Interviewer: What is the target?

Designer: It is small nuclear ribonucleoprotein E from flowering plants, one of the Sm proteins of the spliceosome. The binder is a nanobody.

Interviewer: The target sequence is: MASTKVQRIMTQPINLIFRFLQSKARIQIWLFEQKDLRIEGRIIGFDEYMNLVLDEAEEINIKKDTRKSLGRILLKGDNITLMMNTGK

The starting nanobody is: EVQLVESGGGVVQPGGSLRLSCAASGFTFSDYTMAWYRQAAGIERELIASILRNGTQNYVDSVKGRFTISRDNSENTMYLQMNSLRAEDTGLYYCARWDVKSLDLGYWGQGTLVTVSS

Predicted complex (target, then binder):
Amino acid sequence: MASTKVQRIMTQPINLIFRFLQSKARIQIWLFEQKDLRIEGRIIGFDEYMNLVLDEAEEINIKKDTRKSLGRILLKGDNITLMMNTGK
Amino acid sequence: EVQLVESGGGVVQPGGSLRLSCAASGFTFSDYTMAWYRQAAGIERELIASILRNGTQNYVDSVKGRFTISRDNSENTMYLQMNSLRAEDTGLYYCARWDVKSLDLGYWGQGTLVTVSS
């Protein structure tokens, strides 16, 4: 599922989000039409539109190799391109 | 005031069944994702199932195939049908409302106790 095009057909994306939540996985999220910034955090809640509540969230600037703490945020599902488990 | 009241817990033998209910009031029930959590002795409260506004159901692996979450929006009630119960299912079962827009996932009921004993 990790490619330049996220499957927006939603074949099993809610199940994956649920599994990230239950495992308390720290995930990295790639943003739609944004190449320089990514969001990292733990999913603690979500809805059917893939809007996510992230806790301990960080904004990552991959060009500058910097991180900015965001705390608890809402990430709108229409901005999500890809999610991946960081293994942390 | 938001209120969630769990009921239907009890003592049951392994292999038995129970049906839990969560009666909701103080909010528009159909607008929210609802979830069941459980807490066994010495263990953190854990998510076991969720049901979205559109009825989509998700389960942890340990209950999949044995538990069924459902909701009746006309009665403002969520249910958990628990079949093929095991000793490890013993615990305090909580219903929860997820308020994603306000970042508040901590609306809980008081819990209902399920004891599976041989």
């Amino acid at each position: 599922m990790a490619s330049t095009k996220v499957q927006r057909i939603m074949t099993q994306p809610i199940n994956l989000i649920f599994r990230f939540l239950q495992s308390k996985a720290r995930i990295q999220i790639w943003l739609f039409e944004q190449k320089d910034l990514r969001i990292e955090g733990r999913i603690i809640g979500f809805d059917e539109y893939m809007n996510l509540v992230l806790d301990e969230a960080e904004e990552i600037n991959i060009k500058k190799d910097t991180r900015k703490s965001l705390g608890r945020i809402l990430l709108k599902g229409d901005n999500i391109t890809l999610m991946m488990n960081t293994g942390k | 005031e938001v209120q969630l009241v769990e009921s239907g817990g009890g003592v049951v033998q392994p292999g038995g069944s129970l049906r839990l209910s969560c009666a909701a009031s103080g909010f528009t029930f159909s607008d929210y994702t609802m979830a069941w959590y459980r807490q066994a002795a010495g263990i953190e409260r854990e998510l076991i199932a969720s049901i979205l506004r559109n009825g989509t159901q998700n389960y942890v692996d340990s209950v999949k195939g044995r538990f069924t979450i459902s909701r009746d929006n006309s009665e403002n009630t969520m249910y958990l049908q628990m079949n093929s119960l095991r000793a490890e299912d013993t615990g305090l079962y909580y219903c929860a409302r997820w308020d994603v827009k306000s970042l508040d996932l901590g609306y809980w009921g008081q819990g209902t106790l399920v004891t599976v004993s041989s």

Where do they meet?

Designer: The site spans a target helix bearing Ile14, Phe18 and Leu21, and strands bearing Ile44, Gly45, Phe46, Val53 and Leu74. The target's acidic Asp47 and Glu48 lie alongside. Numbering is sequential along each chain and follows no antibody scheme. All structures are computational predictions, and every effect is calculated at their interface rather than measured.

Interviewer: What does Arg53Met do in the nanobody's CDR2?

Designer: It ranks about the same, so the parent sequence, meaning the best so far, stays. Arginine forms salt bridges with target Asp47 and Glu48, while methionine only rests against Glu48. The charge pairing apparently adds little overall.

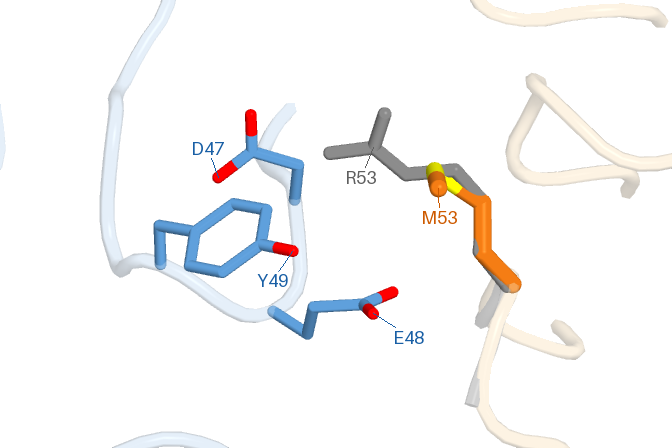
Arg53Met near target Asp47, Glu48 and Tyr49, with the old side chain gray, the new one orange and target residues blue. In every panel, a dashed line is a polar contact in that particular model; the text counts only contacts that most of the models share.

Interviewer: And Val100Leu, in CDR3?

Designer: Computed binding goes up, and the change is carried forward. Leucine keeps valine's contacts with target Phe46 and Val53 and also reaches Asp47, Asn51 and Leu74. The larger nonpolar side chain probably fills this space more fully.

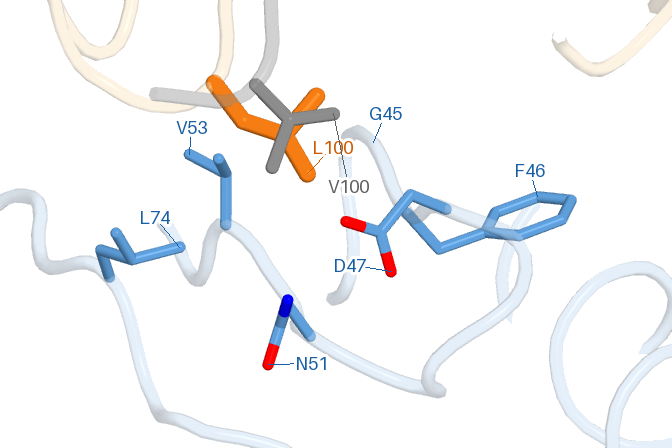
Val100Leu with target Phe46, Asp47, Asn51, Val53 and Leu74.

Interviewer: How does Asn58Trp fare in CDR2?

Designer: It ranks worse. Asparagine lies against target Phe18, and tryptophan adds Ile14, Asn15 and Phe46. Binder Lys64 also moves away from the similarly charged target Arg19. Both shifts look helpful, so the contacts do not explain the result.

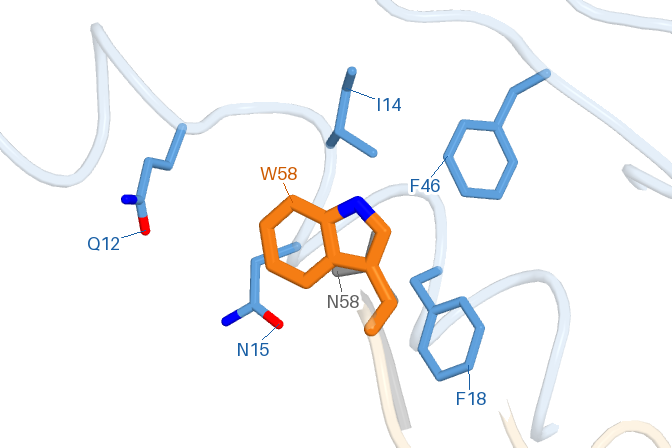
Asn58Trp beside target Ile14, Asn15, Phe18 and Phe46.

Interviewer: What about Arg53Ser, Asn54Lys and Asn58Ile together?

Designer: The calculation disfavors this mutant. Serine replaces the salt bridges with a hydrogen bond to target Glu48. Lysine leans on Glu48, which asparagine only grazes, and hydrogen-bonds to target Tyr49. Isoleucine extends from target Phe18 to Ile14 and Phe46, while binder Leu52 loses Phe46. No single change can be blamed.

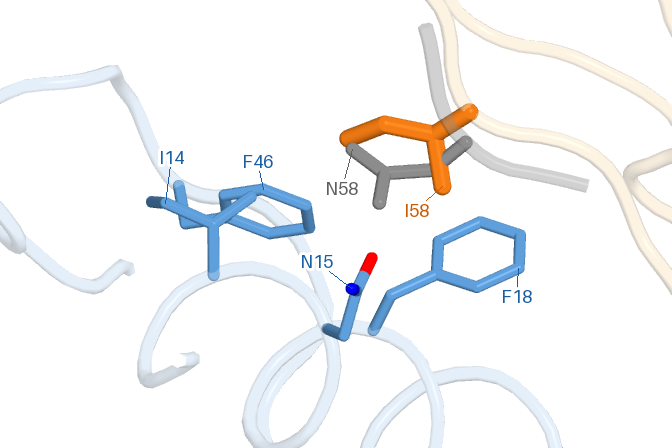
Asn58Ile with target Ile14, Asn15, Phe18 and Phe46.

Interviewer: And Asn58Trp with Tyr59Met and Leu103Tyr?

Designer: Computed binding goes down sharply. Leu103, in CDR3, nestles against target Val53, Arg72, Ile73 and Leu74, with a backbone hydrogen bond to Arg72. Tyrosine retains only Leu74. Here tryptophan meets just target Phe18, and binder position 59 stays marginal. Binder Leu47, Val60 and Leu105 also lose contacts, suggesting that the combination disturbs the wider fit.

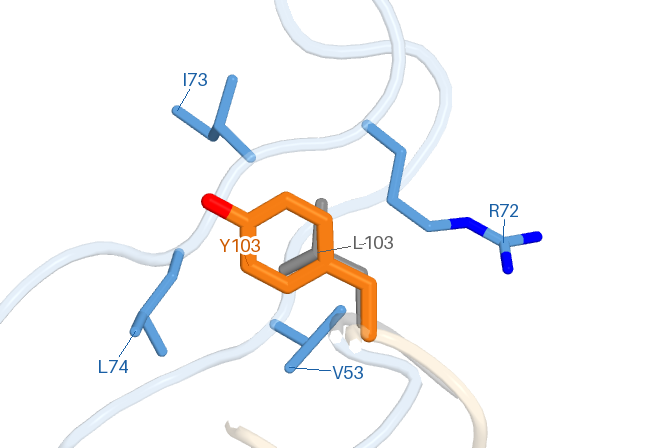
Leu103Tyr with target Val53, Arg72, Ile73 and Leu74.

Interviewer: What happens with Ser50Leu, in CDR2?

Designer: It is predicted to boost binding and joins the parent sequence. Serine hardly reaches target Phe18 and Phe46, whereas leucine sits against both rings. Covering these aromatics with a nonpolar side chain plausibly outweighs binder Val60 losing Phe18. Binder Lys64 also leaves the vicinity of target Arg19.

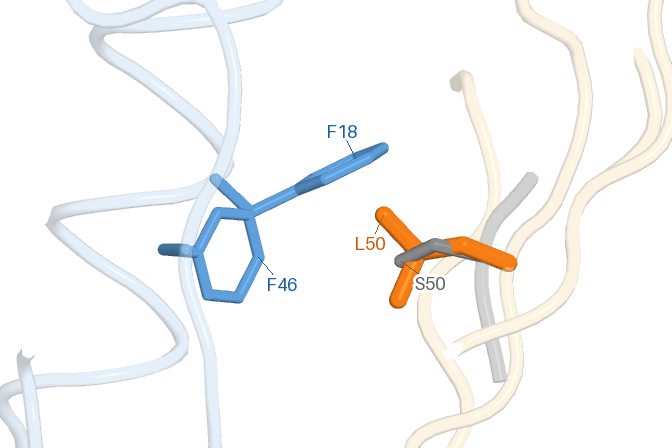
Ser50Leu beside target Phe18 and Phe46.

Interviewer: And Leu105His, in CDR3?

Designer: It ranks far worse. Leucine covers target Ile44, Gly45 and Val53, but histidine finds no lasting contact, probably because its polar ring suits this greasy patch poorly. Among other shifts, binder Leu103 loses its backbone hydrogen bond. A salt bridge gained between binder Asp61 and target Arg19 does not compensate.

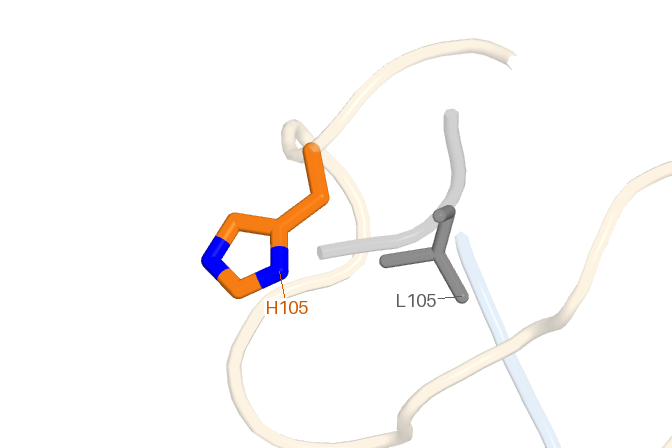
Leu105His, with the old binder overlaid on the new pose and no target residue near enough to draw.

Interviewer: What does Leu52Phe do in CDR2?

Designer: It is inferior by the score. Both side chains touch target Phe46, Asp47 and Glu48. Binder Arg53 stops resting against Glu48, while binder Val60 regains target Phe18. The ring may crowd its neighbor, though the contacts give no clear explanation.

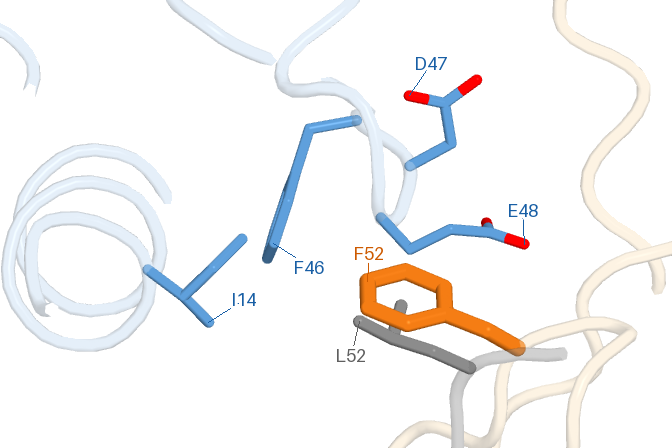
Leu52Phe with target Ile14, Phe46, Asp47 and Glu48.

Interviewer: How about Arg53Ser, Asn58Ile and Leu103Ala?

Designer: Together they are predicted to diminish binding. Serine again hydrogen-bonds to target Glu48 in place of the salt bridges, and isoleucine adds target Ile14 and Phe46. Alanine touches only target Arg72, without the backbone hydrogen bond, and binder Leu52 and Leu105 shed contacts too. Thinner coverage of the strands is a plausible cause.

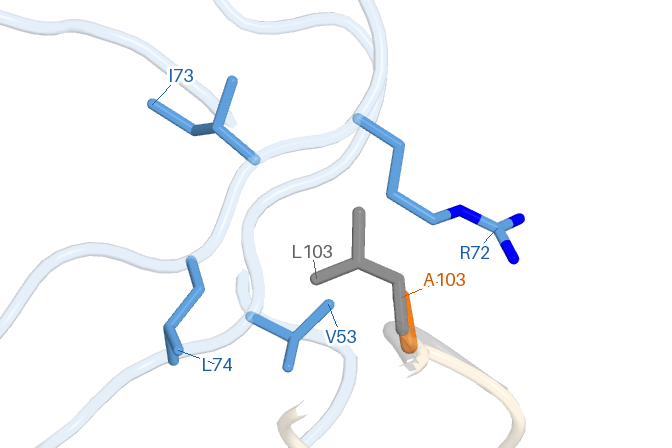
Leu103Ala with target Val53, Arg72, Ile73 and Leu74.

Interviewer: And Leu103Pro alone?

Designer: Computed binding goes down. Proline preserves the backbone hydrogen bond to target Arg72 but gives up leucine's packing against Val53, Arg72, Ile73 and Leu74. That suggests the side chain matters in its own right, beyond the backbone interaction.

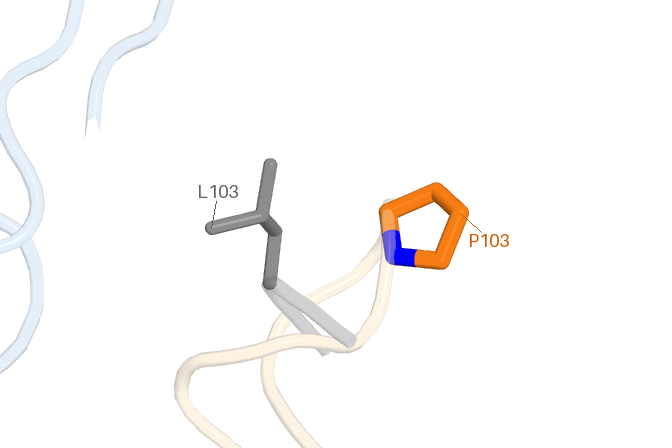
Leu103Pro, with the old binder superimposed on the new pose and no target residue within drawing range.

Interviewer: What does Arg53Ser do by itself?

Designer: Computed binding is essentially unchanged, and the parent sequence keeps arginine. A hydrogen bond to target Glu48 replaces the packing there and the salt bridges to Asp47 and Glu48. The earlier mutants containing this serine therefore probably suffer from their other changes, or from the combination.

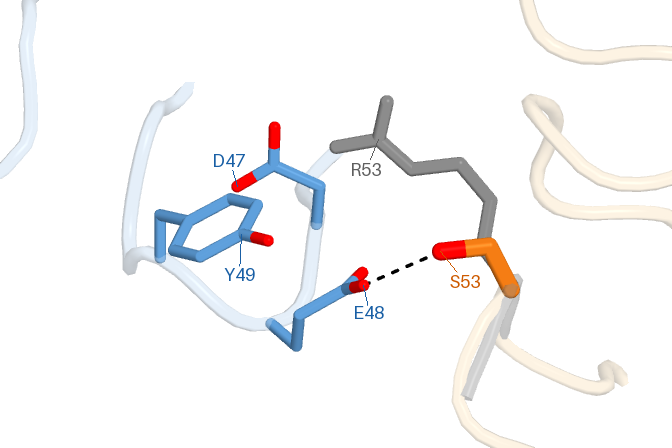
Arg53Ser near target Asp47, Glu48 and Tyr49.

Interviewer: What about Leu52Ile, Asn58Phe and Leu105Asp?

Designer: That mutant is strongly disfavored by the calculation. Isoleucine keeps target Glu48 but loses Phe46 and Asp47, while phenylalanine spreads from target Phe18 onto Ile14, Asn15 and Phe46. Aspartate, like histidine before it, makes no stable contact where leucine covers target Ile44, Gly45 and Val53. A charge is likely costly beside that nonpolar surface, although its share cannot be separated.

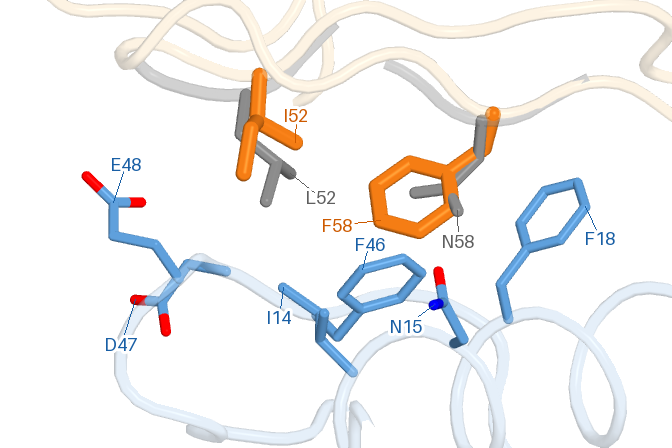
Asn58Phe and Leu52Ile with target Ile14, Asn15, Phe18, Phe46, Asp47 and Glu48.

Interviewer: And Leu52Thr, Arg53His and Asn54Ser?

Designer: This mutant ranks much worse. Each new residue hydrogen-bonds to target Glu48, but the salt bridges disappear, binder position 52 leaves target Phe46 and Asp47, and position 54 no longer packs against Glu48. Polar groups must give up water to bond with each other, so these bonds may be poor compensation for lost packing.

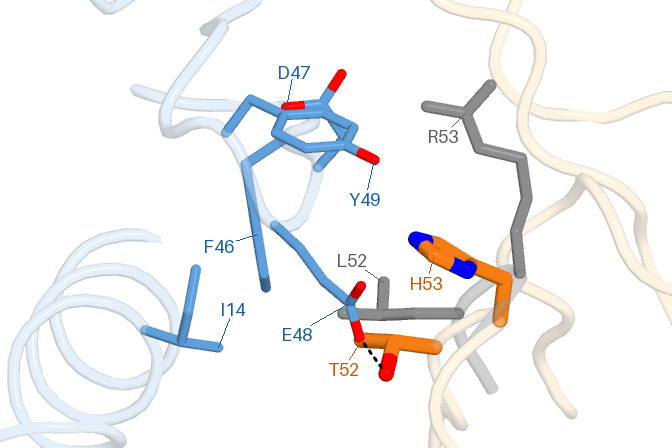
Leu52Thr and Arg53His with target Phe46, Asp47, Glu48 and Tyr49.

Interviewer: How do Thr33Pro, Asn58Phe and Leu100Ile fare?

Designer: The mutant is superior by the score, and all three enter the parent sequence. Phenylalanine adds target Ile14, Asn15 and Phe46 to asparagine's Phe18 contact. Isoleucine keeps target Phe46 and Val53, trading Asp47, Asn51 and Leu74 for Gly45. In CDR1, position 33 only brushes Phe46 either way. Binder Asp61 regains its salt bridge with target Arg19, though binder Lys64 comes close too. Broader coverage of the helix may help, but no change earns the credit alone.

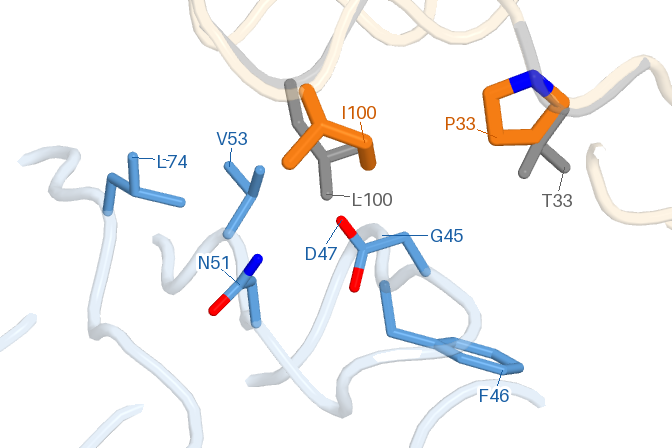
Leu100Ile and Thr33Pro with target Gly45, Phe46, Asp47, Asn51, Val53 and Leu74.

Interviewer: What does Arg53Tyr do?

Designer: It is predicted to diminish binding greatly. Tyrosine exchanges arginine's salt bridges for packing and hydrogen bonds with target Glu48 and Tyr49. Since methionine and serine are tolerated in earlier parent sequences, lost charge alone is an unlikely cause. Binder Asp61 and Lys64 both part from target Arg19, so the bulky ring may shift the pose, but the local contacts do not explain so large a drop.

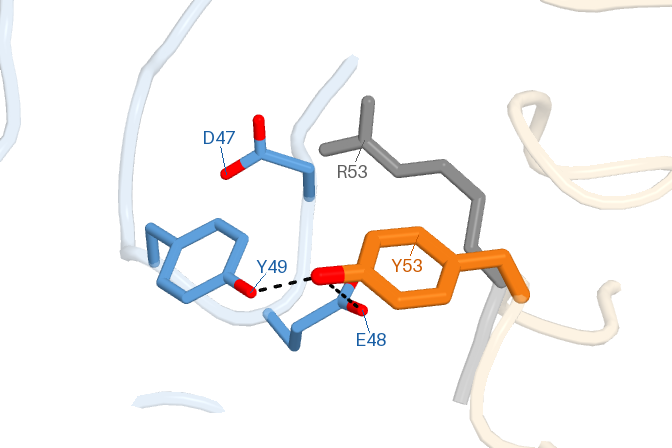
Arg53Tyr near target Asp47, Glu48 and Tyr49.

Interviewer: And Leu50His, Tyr59Arg and Trp98Ser?

Designer: Computed binding goes down steeply. Histidine still touches target Phe18 and Phe46, and binder position 59 remains peripheral. Trp98, in CDR3, lies across target Leu21, Gly45 and Phe46, whereas serine merely skims the strand. Binder Asp61 also loses its salt bridge. Removing the large ring is a plausible contributor, though this mutant does not isolate it.

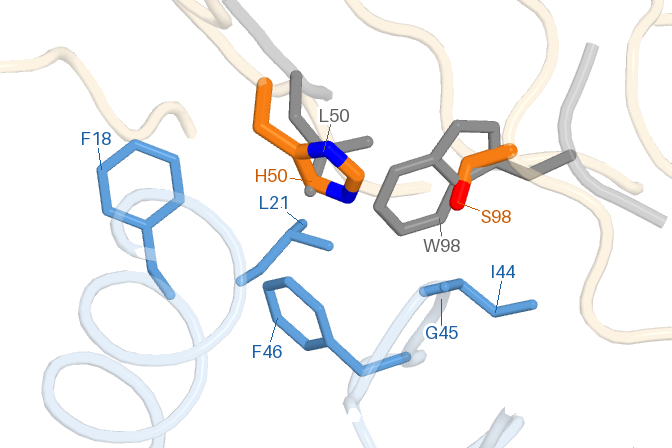
Leu50His and Trp98Ser with target Phe18, Leu21, Ile44, Gly45 and Phe46.

Interviewer: What about Trp98Val alone?

Designer: It is far inferior by the score. Valine only grazes target Ile44, Gly45 and Phe46. Binder Leu47 picks up target Leu21, but binder Leu103 loses its backbone hydrogen bond and Leu105 loses target Gly45. Tryptophan seems both to bridge helix and strand and to support the rest of CDR3.

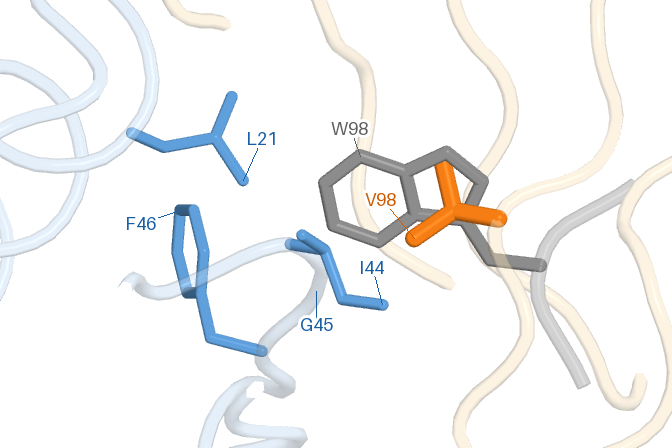
Trp98Val beside target Leu21, Ile44, Gly45 and Phe46.

Interviewer: And Arg53Ser, Phe58Asn and Leu103Ala?

Designer: The calculation disfavors them. Serine swaps the salt bridges for a hydrogen bond to target Glu48, asparagine retreats to target Phe18, and alanine holds only target Val53. Binder Ile100 gains contacts, but Leu105 loses some, and binder Glu44 loses its salt bridge with target Lys24. Reduced packing on both helix and strands probably contributes.

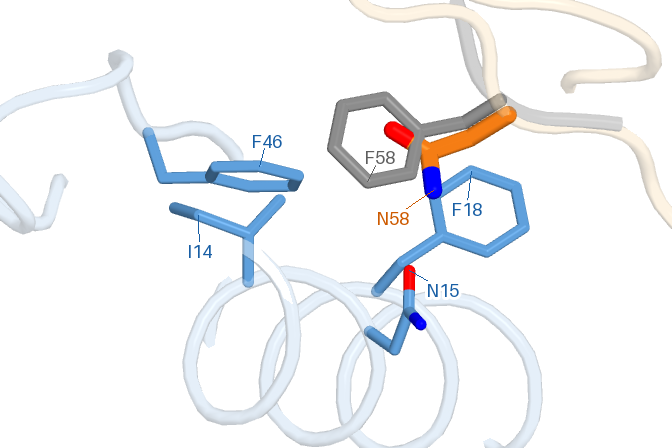
Phe58Asn with target Ile14, Asn15, Phe18 and Phe46.

Interviewer: How does Trp98Leu fare?

Designer: It ranks far worse. Tryptophan's contacts with target Leu21, Gly45 and Phe46 give way to a faint touch on Ile44. Binder Leu103 again loses its hydrogen bond, and Leu105 its contact with target Gly45. Being hydrophobic is apparently insufficient here without the ring's breadth.

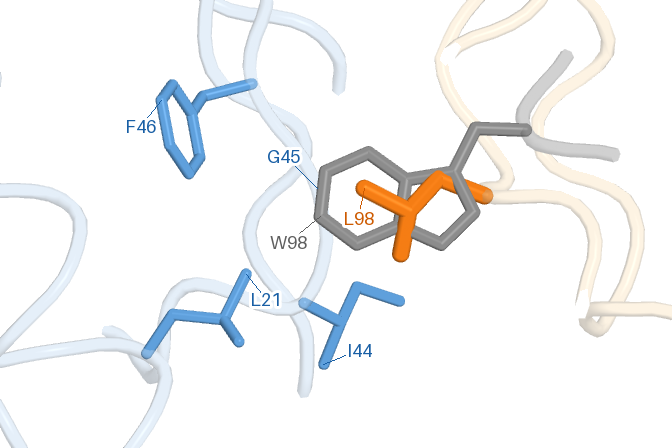
Trp98Leu beside target Leu21, Ile44, Gly45 and Phe46.

Interviewer: Which design comes out best overall?

Designer: The one carrying Thr33Pro, Ser50Leu, Asn58Phe and Val100Ile relative to the start. It ranks far better than the starting nanobody, and its interface is predicted with confidence.

Its sequence is: EVQLVESGGGVVQPGGSLRLSCAASGFTFSDYPMAWYRQAAGIERELIALILRNGTQFYVDSVKGRFTISRDNSENTMYLQMNSLRAEDTGLYYCARWDIKSLDLGYWGQGTLVTVSS

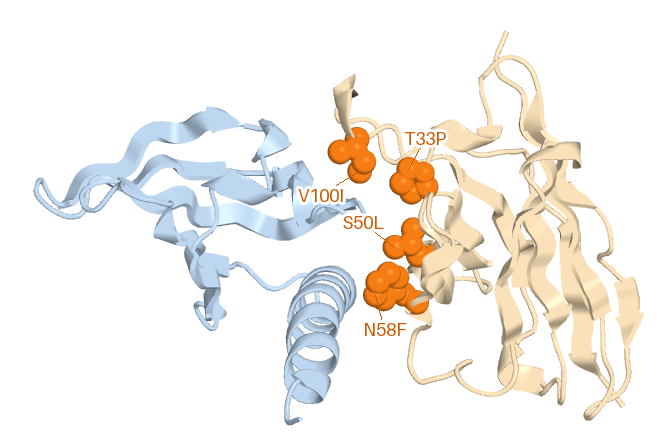
The final complex, with the target pale blue, the binder pale orange and side chains that differ from the start as orange spheres.

Interviewer: So what does this target want from a binder?

Designer: The predictions favor well-fitted nonpolar side chains over the target's helix and strands. In the binder's CDR3, that means a broad tryptophan at 98, leucine or isoleucine at 100, and leucines at 103 and 105. In CDR2, they favor Leu50 against target Phe18 and Phe46, and Leu52 beside the acidic edge. Binder Phe58 belongs to the best combination, although tryptophan there is disfavored. Binder position 53 accepts arginine, methionine or serine, but tyrosine ranks poorly.

The calculations argue against shrinking binder Trp98 or Leu103, putting a polar or charged residue at 105, enlarging Leu52 to phenylalanine, or trading CDR2 packing for hydrogen bonds to target Glu48. Extra contacts alone do not ensure better predicted binding.